Scientist: A phenylalanine sits in a loop of bacterial ribosome-binding factor A, amid a site built from helices and strands. What does a minibinder need to fit that surface?

The target's sequence is: MAKIRTGRVGEQIKKELSLLIQTELKDPRIGFITVTGVDVTNDLSQAKVYLSVLGDEEQKTSSLKALDKANGYLRSELGKRIRLRHIPELIFKIDESIAYGSRIEKLLSDIDKDEK

The starting binder is: HEEEEFDAEELIQELMDVIDELIQQFIRLVEAKEQGGKKSKKEIKEIKKEIKKLIKIGKKIAKKLKKISDSKKAIKLIKRFNYLVEAIKKAQ

Here is the predicted structure of the unmutated complex.
Amino acid sequence: MAKIRTGRVGEQIKKELSLLIQTELKDPRIGFITVTGVDVTNDLSQAKVYLSVLGDEEQKTSSLKALDKANGYLRSELGKRIRLRHIPELIFKIDESIAYGSRIEKLLSDIDKDEK
Amino acid sequence: HEEEEFDAEELIQELMDVIDELIQQFIRLVEAKEQGGKKSKKEIKEIKKEIKKLIKIGKKIAKKLKKISDSKKAIKLIKRFNYLVEAIKKAQ
């Protein structure tokens, strides 16, 4: 029961936050970002917001900083749009599958070089 | 006109879903191009195919939305979608 409720809250947050990011944030450092997932803790105190960001590591860092700066504004706007007694704290994270894949390719390249 | 406002909110959500998926595919496209190789060429072809479908769907939704809504939210979202489509065209 708790897992089903947090799943619905997560999907609701994902939808509203995605809209806010695409229509209300004007910071040029944000660029092209999409929310790939939102995981809400069982007590609804925190929402981990996973992001895919177009660009190199510098762009990803700039985008994350801009979102962190806008955190309070985004949470306040979510409170106006989602009928929850408590809006979870937003924790922005880069989708690690992209970073992990790049690291794996580097390790494979090093192995090939050592084999010689 | 209340039915049109309700329909506009559904179209806004549908266009948002398209924009989100299109950005994810655009990221995949750029990353696949950076990898190179034979596997990447197959993946690039598949991603481009999905992007074409999403652009067609998004254009249909945007056209419907433009007909029934002139809200600031709808206009911003349509502009965002069009900008994304142009960015993808330049990257291909």

Colleague: The binder meets the site with helices 1 and 3, and we can compare each mutant with the current lead, the best design so far. Every structure, and every gain, loss or lack of change, is a computed estimate rather than a measurement.

Scientist: Ile12, in binder helix 1, only grazes the target's Leu19. What does I12K do?

Colleague: It is predicted to destabilize the complex severely, and no reliable pose emerges. A charge may be unwelcome beside that leucine, though so light a contact hardly explains the size of the loss.

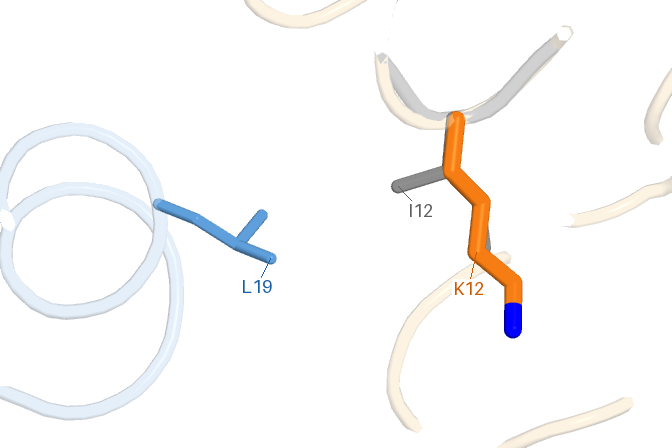
I12K overlaid on the earlier pose near target Leu19, with the old side chain gray, the new one orange and target residues blue. Dashes in these pictures mark polar contacts in a single prediction; the description keeps to bonds found in a majority of the models.

Scientist: What about A32F with K76Q? Binder Ala32 has no steady contact, while Lys76 in helix 3 touches target Thr23 and forms a salt bridge with target Glu24.

Colleague: The pair is predicted to strengthen binding and becomes the current lead. Gln76 keeps the Thr23 contact without the salt bridge, and the binder's new Phe32 finds no steady partner. These contacts don't explain the gain.

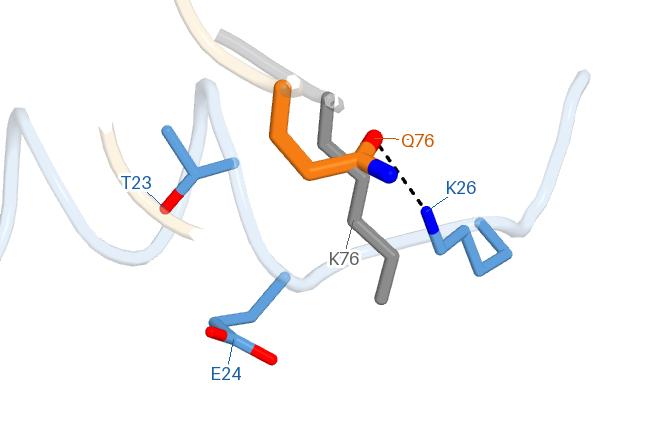
K76Q with target Thr23, Glu24 and Lys26.

Scientist: Binder Gln13 touches target Lys15. Binder Arg80 lies against target Gln22 and Phe32, the loop phenylalanine, and hydrogen-bonds to Gln22 and the Gly31 backbone. How do Q13W and R80Y fare together?

Colleague: They are predicted to weaken binding. Trp13 touches target Lys15 and Leu19. Tyr80 preserves the packing but trades arginine's hydrogen bonds for one to the target's Ile33 backbone, and binder Met16 loses Gln22. Either mutation could be responsible.

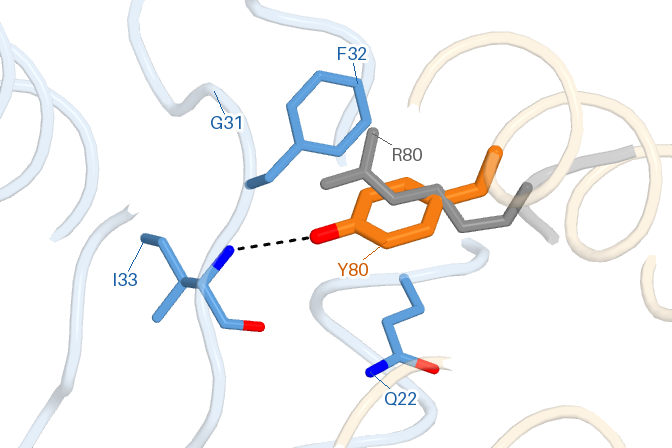
R80Y with target Gln22, Gly31, Phe32 and Ile33.

Scientist: Ile19 in binder helix 1 rests against target Gln22. What happens with I19Y?

Colleague: This mutant is predicted to stabilize the complex and takes over as the current lead. Tyr19 both packs against Gln22 and hydrogen-bonds to it, so a ring with a hydroxyl probably suits that amide better than plain hydrocarbon. Binder Ile12 also settles against target Leu19, while binder Leu77 leaves target Thr23.

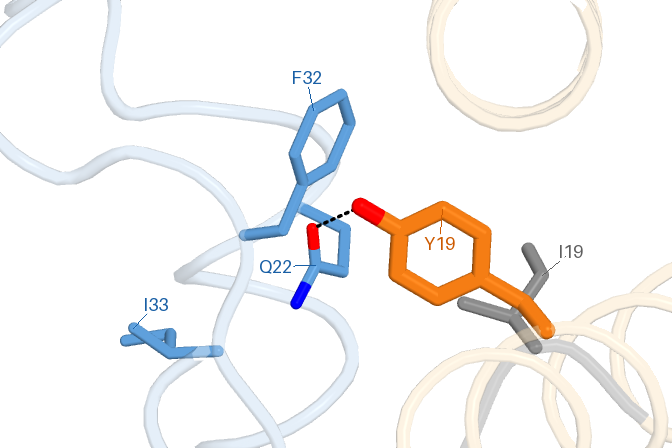
I19Y with target Gln22, Phe32 and Ile33.

Scientist: And if Y19E replaces that tyrosine, with its packing and hydrogen bond to target Gln22?

Colleague: Binding is predicted to weaken sharply, with no dependable placement of the binder. Glutamate can accept hydrogen bonds, but it lacks the ring's broad surface, and its charge may be costly to shield from water.

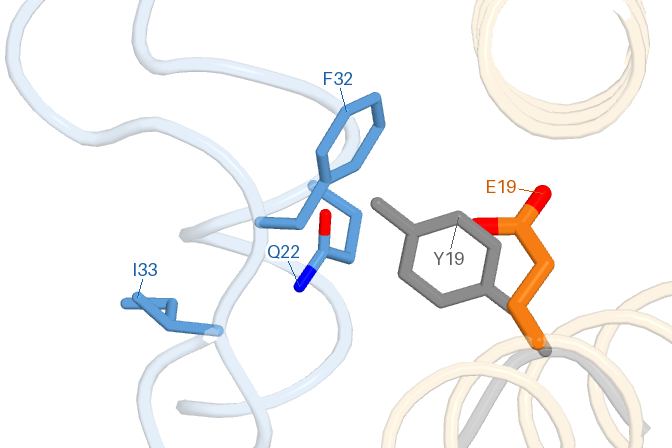
Y19E overlaid on the earlier pose, with target Gln22, Phe32 and Ile33.

Scientist: Binder Met16 lies across Ser18, Leu19 and Gln22 on a target helix. What about M16H?

Colleague: It is predicted to destabilize the complex. His16 touches the same residues and adds hydrogen bonds to the Ser18 and Leu19 backbone, but the pose shifts and binder Lys73 loses Leu19. Flexible methionine may fit here better than a rigid polar ring.

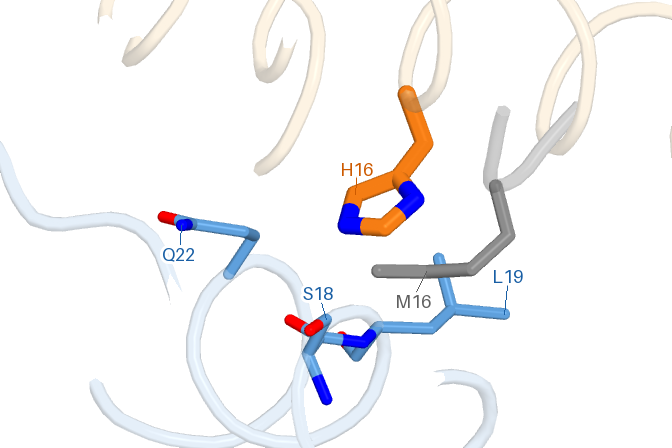
M16H with target Ser18, Leu19 and Gln22.

Scientist: Farther along helix 1, binder Ile27 sits against target Ser52, Val53 and Leu54. How does I27T do?

Colleague: It is predicted to weaken binding greatly. Thr27 gives up those contacts for target Ile98, and binder Ile12 loses target Leu19. Threonine branches like isoleucine, but is probably too small and polar for this largely hydrophobic patch.

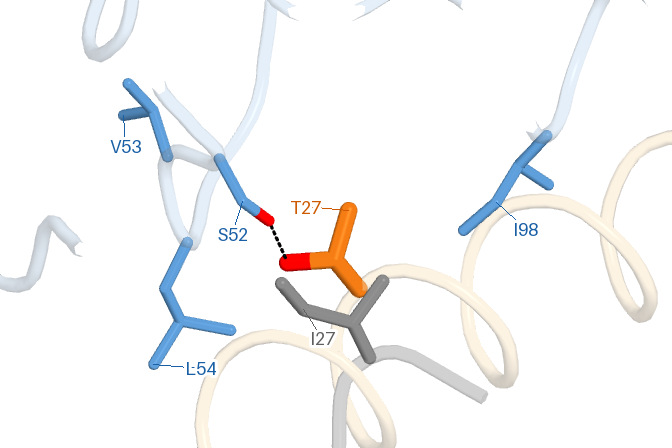
I27T with target Ser52, Val53, Leu54 and Ile98.

Scientist: In binder helix 3, Ala87 touches the target's Phe32. What comes of A87Y?

Colleague: It is predicted to strengthen binding, so it joins the current lead. Tyr87 keeps that contact and reaches target Leu54 too. The ring likely covers hydrophobic surface beyond the reach of a methyl group.

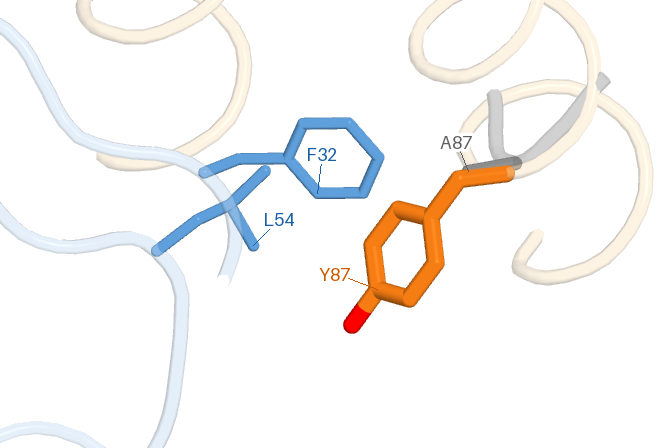
A87Y with target Phe32 and Leu54.

Scientist: Suppose I27R comes with L84F. Binder Ile27 covers target Ser52 through Leu54, and binder Leu84 touches target Phe32.

Colleague: Together they are predicted to destabilize the complex severely. Phe84 adds Leu54. Arg27 touches Leu54 and hydrogen-bonds to Ser52, but loses Val53 and nears the like charge of target Lys60. Binder Asp20 also loses its hydrogen bond to target Thr34. Repulsion and disturbed packing may both contribute, though the mutations' effects can't be separated.

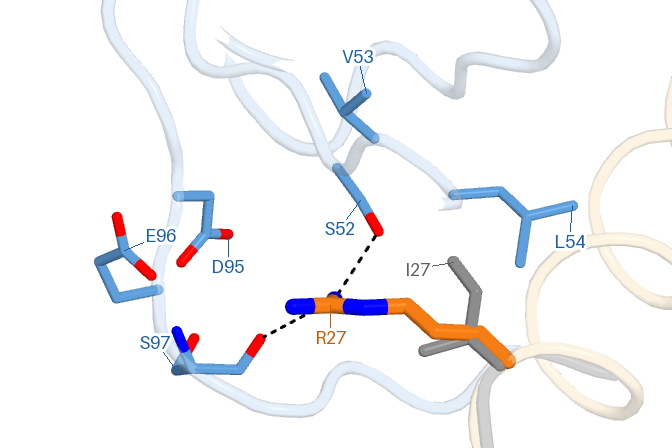
I27R with target Ser52, Val53, Leu54, Asp95, Glu96 and Ser97, the old binder overlaid on the new pose.

Scientist: Glu46 in binder helix 2 has no lasting target contact. Does E46Q matter?

Colleague: It is predicted to leave binding about the same and isn't kept. Gln46 has no target partner either, which likely explains the indifference.

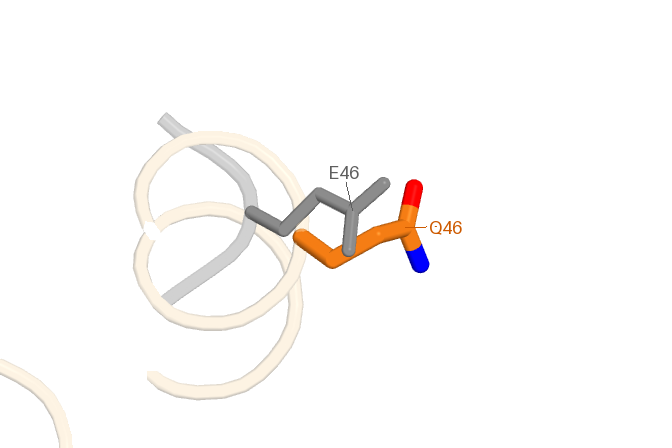
E46Q, with no target residue close enough to draw.

Scientist: Arg28 in binder helix 1 also lacks a steady partner. What about R28L?

Colleague: The complex's predicted stability hardly changes, and Arg28 stays. Leu28 just brushes target Ile98, presumably too lightly to help.

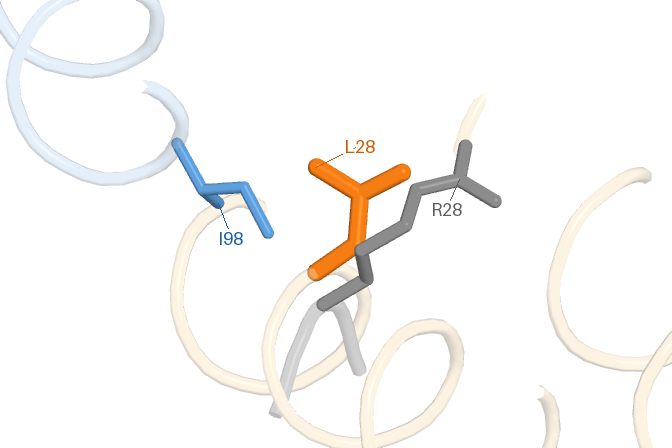
R28L with target Ile98.

Scientist: Binder Gln24 skims target Thr34, Thr36 and Ile98. What does Q24I do?

Colleague: Predicted binding is essentially unchanged, so the current lead stands. Ile24 makes firmer contact with Thr34 and Ile98, but that packing apparently brings little net benefit.

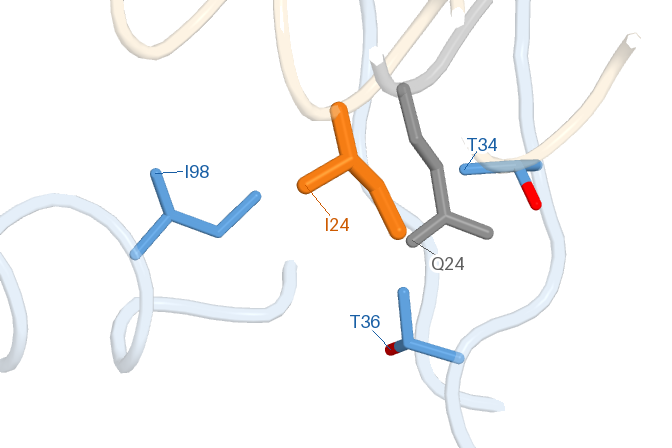
Q24I with target Thr34, Thr36 and Ile98.

Scientist: Consider Y19S, I27Y, E31R and R80Q together. On the target, the binder's Tyr19 bonds to Gln22, its Ile27 covers Ser52 through Leu54, its Glu31 touches Ala99, and its Arg80 meets Gln22, Gly31 and Phe32.

Colleague: That mutant is predicted to weaken binding drastically, leaving no trustworthy pose. It probably disrupts several anchors at once, and no single mutation can take the blame.

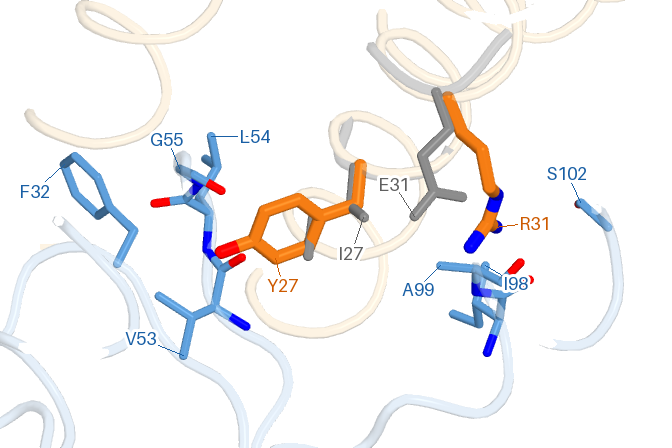
I27Y and E31R overlaid on the earlier pose, with target Phe32, Val53, Leu54, Gly55, Ile98, Ala99 and Ser102.

Scientist: What about Y19M, at the binder tyrosine that packs against and bonds to target Gln22?

Colleague: It is predicted to destabilize the complex greatly. Met19 scarcely reaches Gln22, and the pose shifts, with binder Leu77 regaining target Thr23. Like the original isoleucine, methionine lacks the ring and hydroxyl, suggesting that hydrophobicity alone doesn't account for tyrosine's advantage.

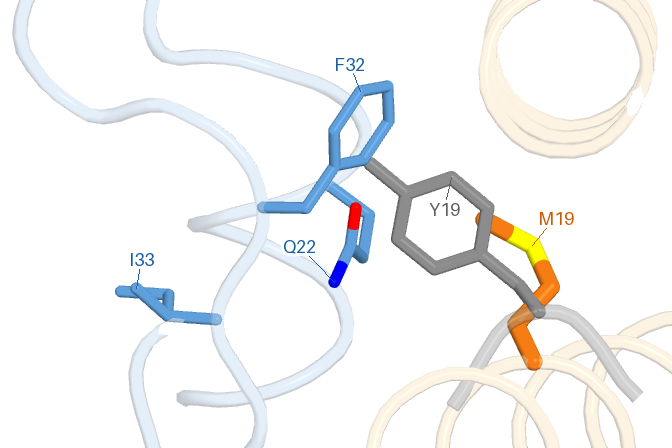
Y19M with target Gln22, Phe32 and Ile33.

Scientist: And I27F, where the binder's isoleucine meets target Ser52, Val53 and Leu54?

Colleague: Binding is predicted to weaken a great deal. Phe27 touches target Leu54 and Ile98 but loses Ser52 and Val53, while binder Ile23 picks up Leu54. Shape seems to matter as well as hydrophobicity, since a flat ring may not settle where isoleucine does.

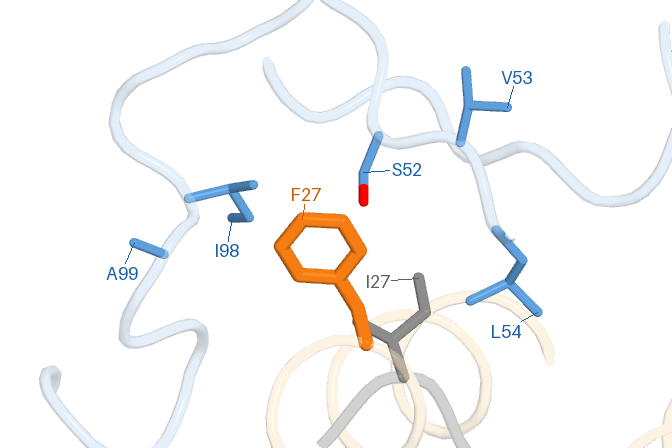
I27F with target Ser52, Val53, Leu54, Ile98 and Ala99.

Scientist: Binder Phe26 leans on target Leu54, beside Ile27 on that same patch. How does F26L with I27N fare?

Colleague: The pair is predicted to destabilize the complex strongly. Leu26 keeps Leu54, but Asn27 exchanges its packing for a hydrogen bond to target Ser52, and the binder shifts. Lost packing at position 27 would fit the other mutants there, although F26L may contribute.

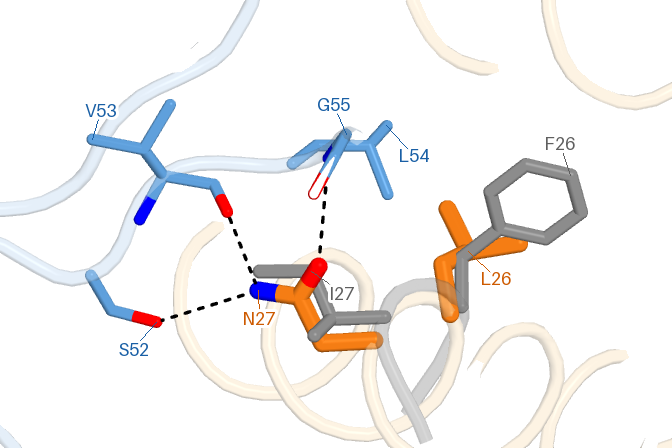
I27N and F26L with target Ser52, Val53, Leu54 and Gly55, the old binder overlaid on the new pose.

Scientist: Binder Arg80 lies against target Gln22 and Phe32 and bonds to the Gly31 backbone. What does R80L do alone?

Colleague: It is predicted to weaken binding severely. Leu80 retains only Gln22. The pose shifts, and binder Tyr19 gains contact with target Phe32 but loses its hydrogen bond to Gln22. Arginine's length and hydrogen-bonding tip probably help hold the binder against this loop.

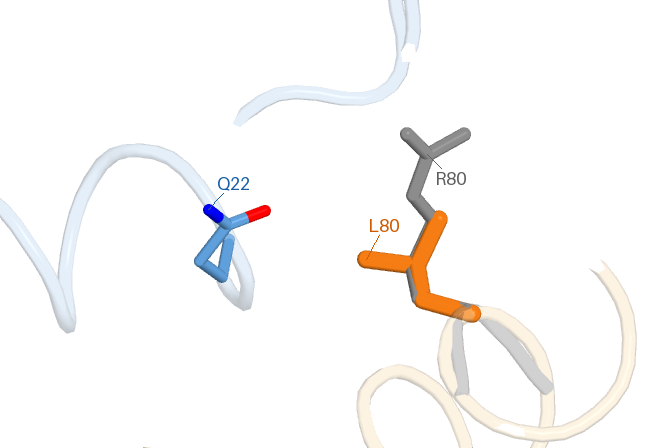
R80L with target Gln22, the old binder overlaid on the new pose.

Scientist: What about Q13E, Q24I, K42R and Y83D together? Binder Gln13 grazes target Lys15, and binder Gln24 skims target Thr34, Thr36 and Ile98. The binder's Lys42 in helix 2 has no steady partner, and its Tyr83 touches target Phe32.

Colleague: This combination is predicted to stabilize the complex and becomes the current lead. Glu13 forms a salt bridge with Lys15, Ile24 rests on Ile98, Arg42 brushes target Lys113, and Asp83 still touches target Phe32. Binder Glu31 gains a salt bridge with target Arg103, which binder Gln35 also meets, and binder Phe32 reaches target Ser102. Better charge pairing is a plausible reason, but only Q24I appears alone, where it is neutral.

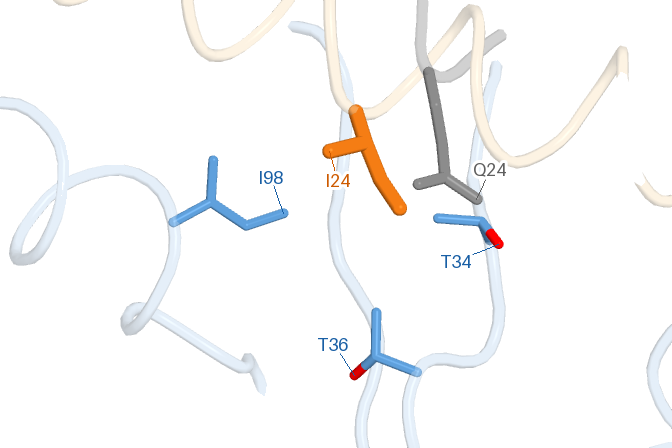
Q24I with target Thr34, Thr36 and Ile98.

Scientist: Which design comes out best overall?

Colleague: That one, carrying Q13E, I19Y, Q24I, A32F, K42R, K76Q, Y83D and A87Y. It is predicted to bind far more strongly than the starting design, with a confidently modelled interface.

Its sequence is: HEEEEFDAEELIEELMDVYDELIIQFIRLVEFKEQGGKKSKREIKEIKKEIKKLIKIGKKIAKKLKKISDSKKAIQLIKRFNDLVEYIKKAQ

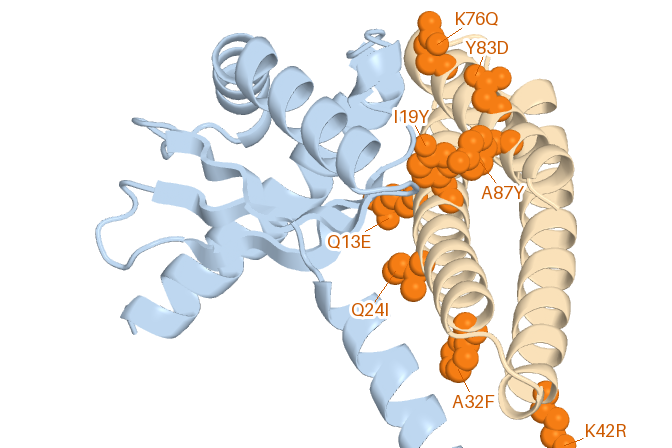
The final complex, with the target pale blue, the binder pale orange and side chains that differ from the start as orange spheres.

Scientist: So what does this target want from a binder?

Colleague: Along binder helix 1, the predictions favor flexible methionine at 16 and hydrogen-bonding tyrosine at 19 around target Gln22, with a branched hydrophobic isoleucine at 27 against target Ser52 through Leu54. Between them, binder Asp20 bonds to target Thr34 and binder Ile23 packs beside it, though neither is tested by mutation. In helix 3, they favor arginine at 80 to reach the target's Gly31 backbone, and tyrosine at 87 to span target Phe32 and Leu54. Glutamates facing target Lys15 and Arg103 may help, but that evidence comes from a combined mutant.

The predictions argue against lysine at binder position 12, histidine at 16, and the replacements tried for Tyr19, Ile27 and Arg80, while the single mutations at 24, 28 and 46 matter little. New hydrogen bonds at 16 and 27 come with shifted poses or lost packing and weaker predicted binding, so the favored polar contacts are those that also preserve the fit.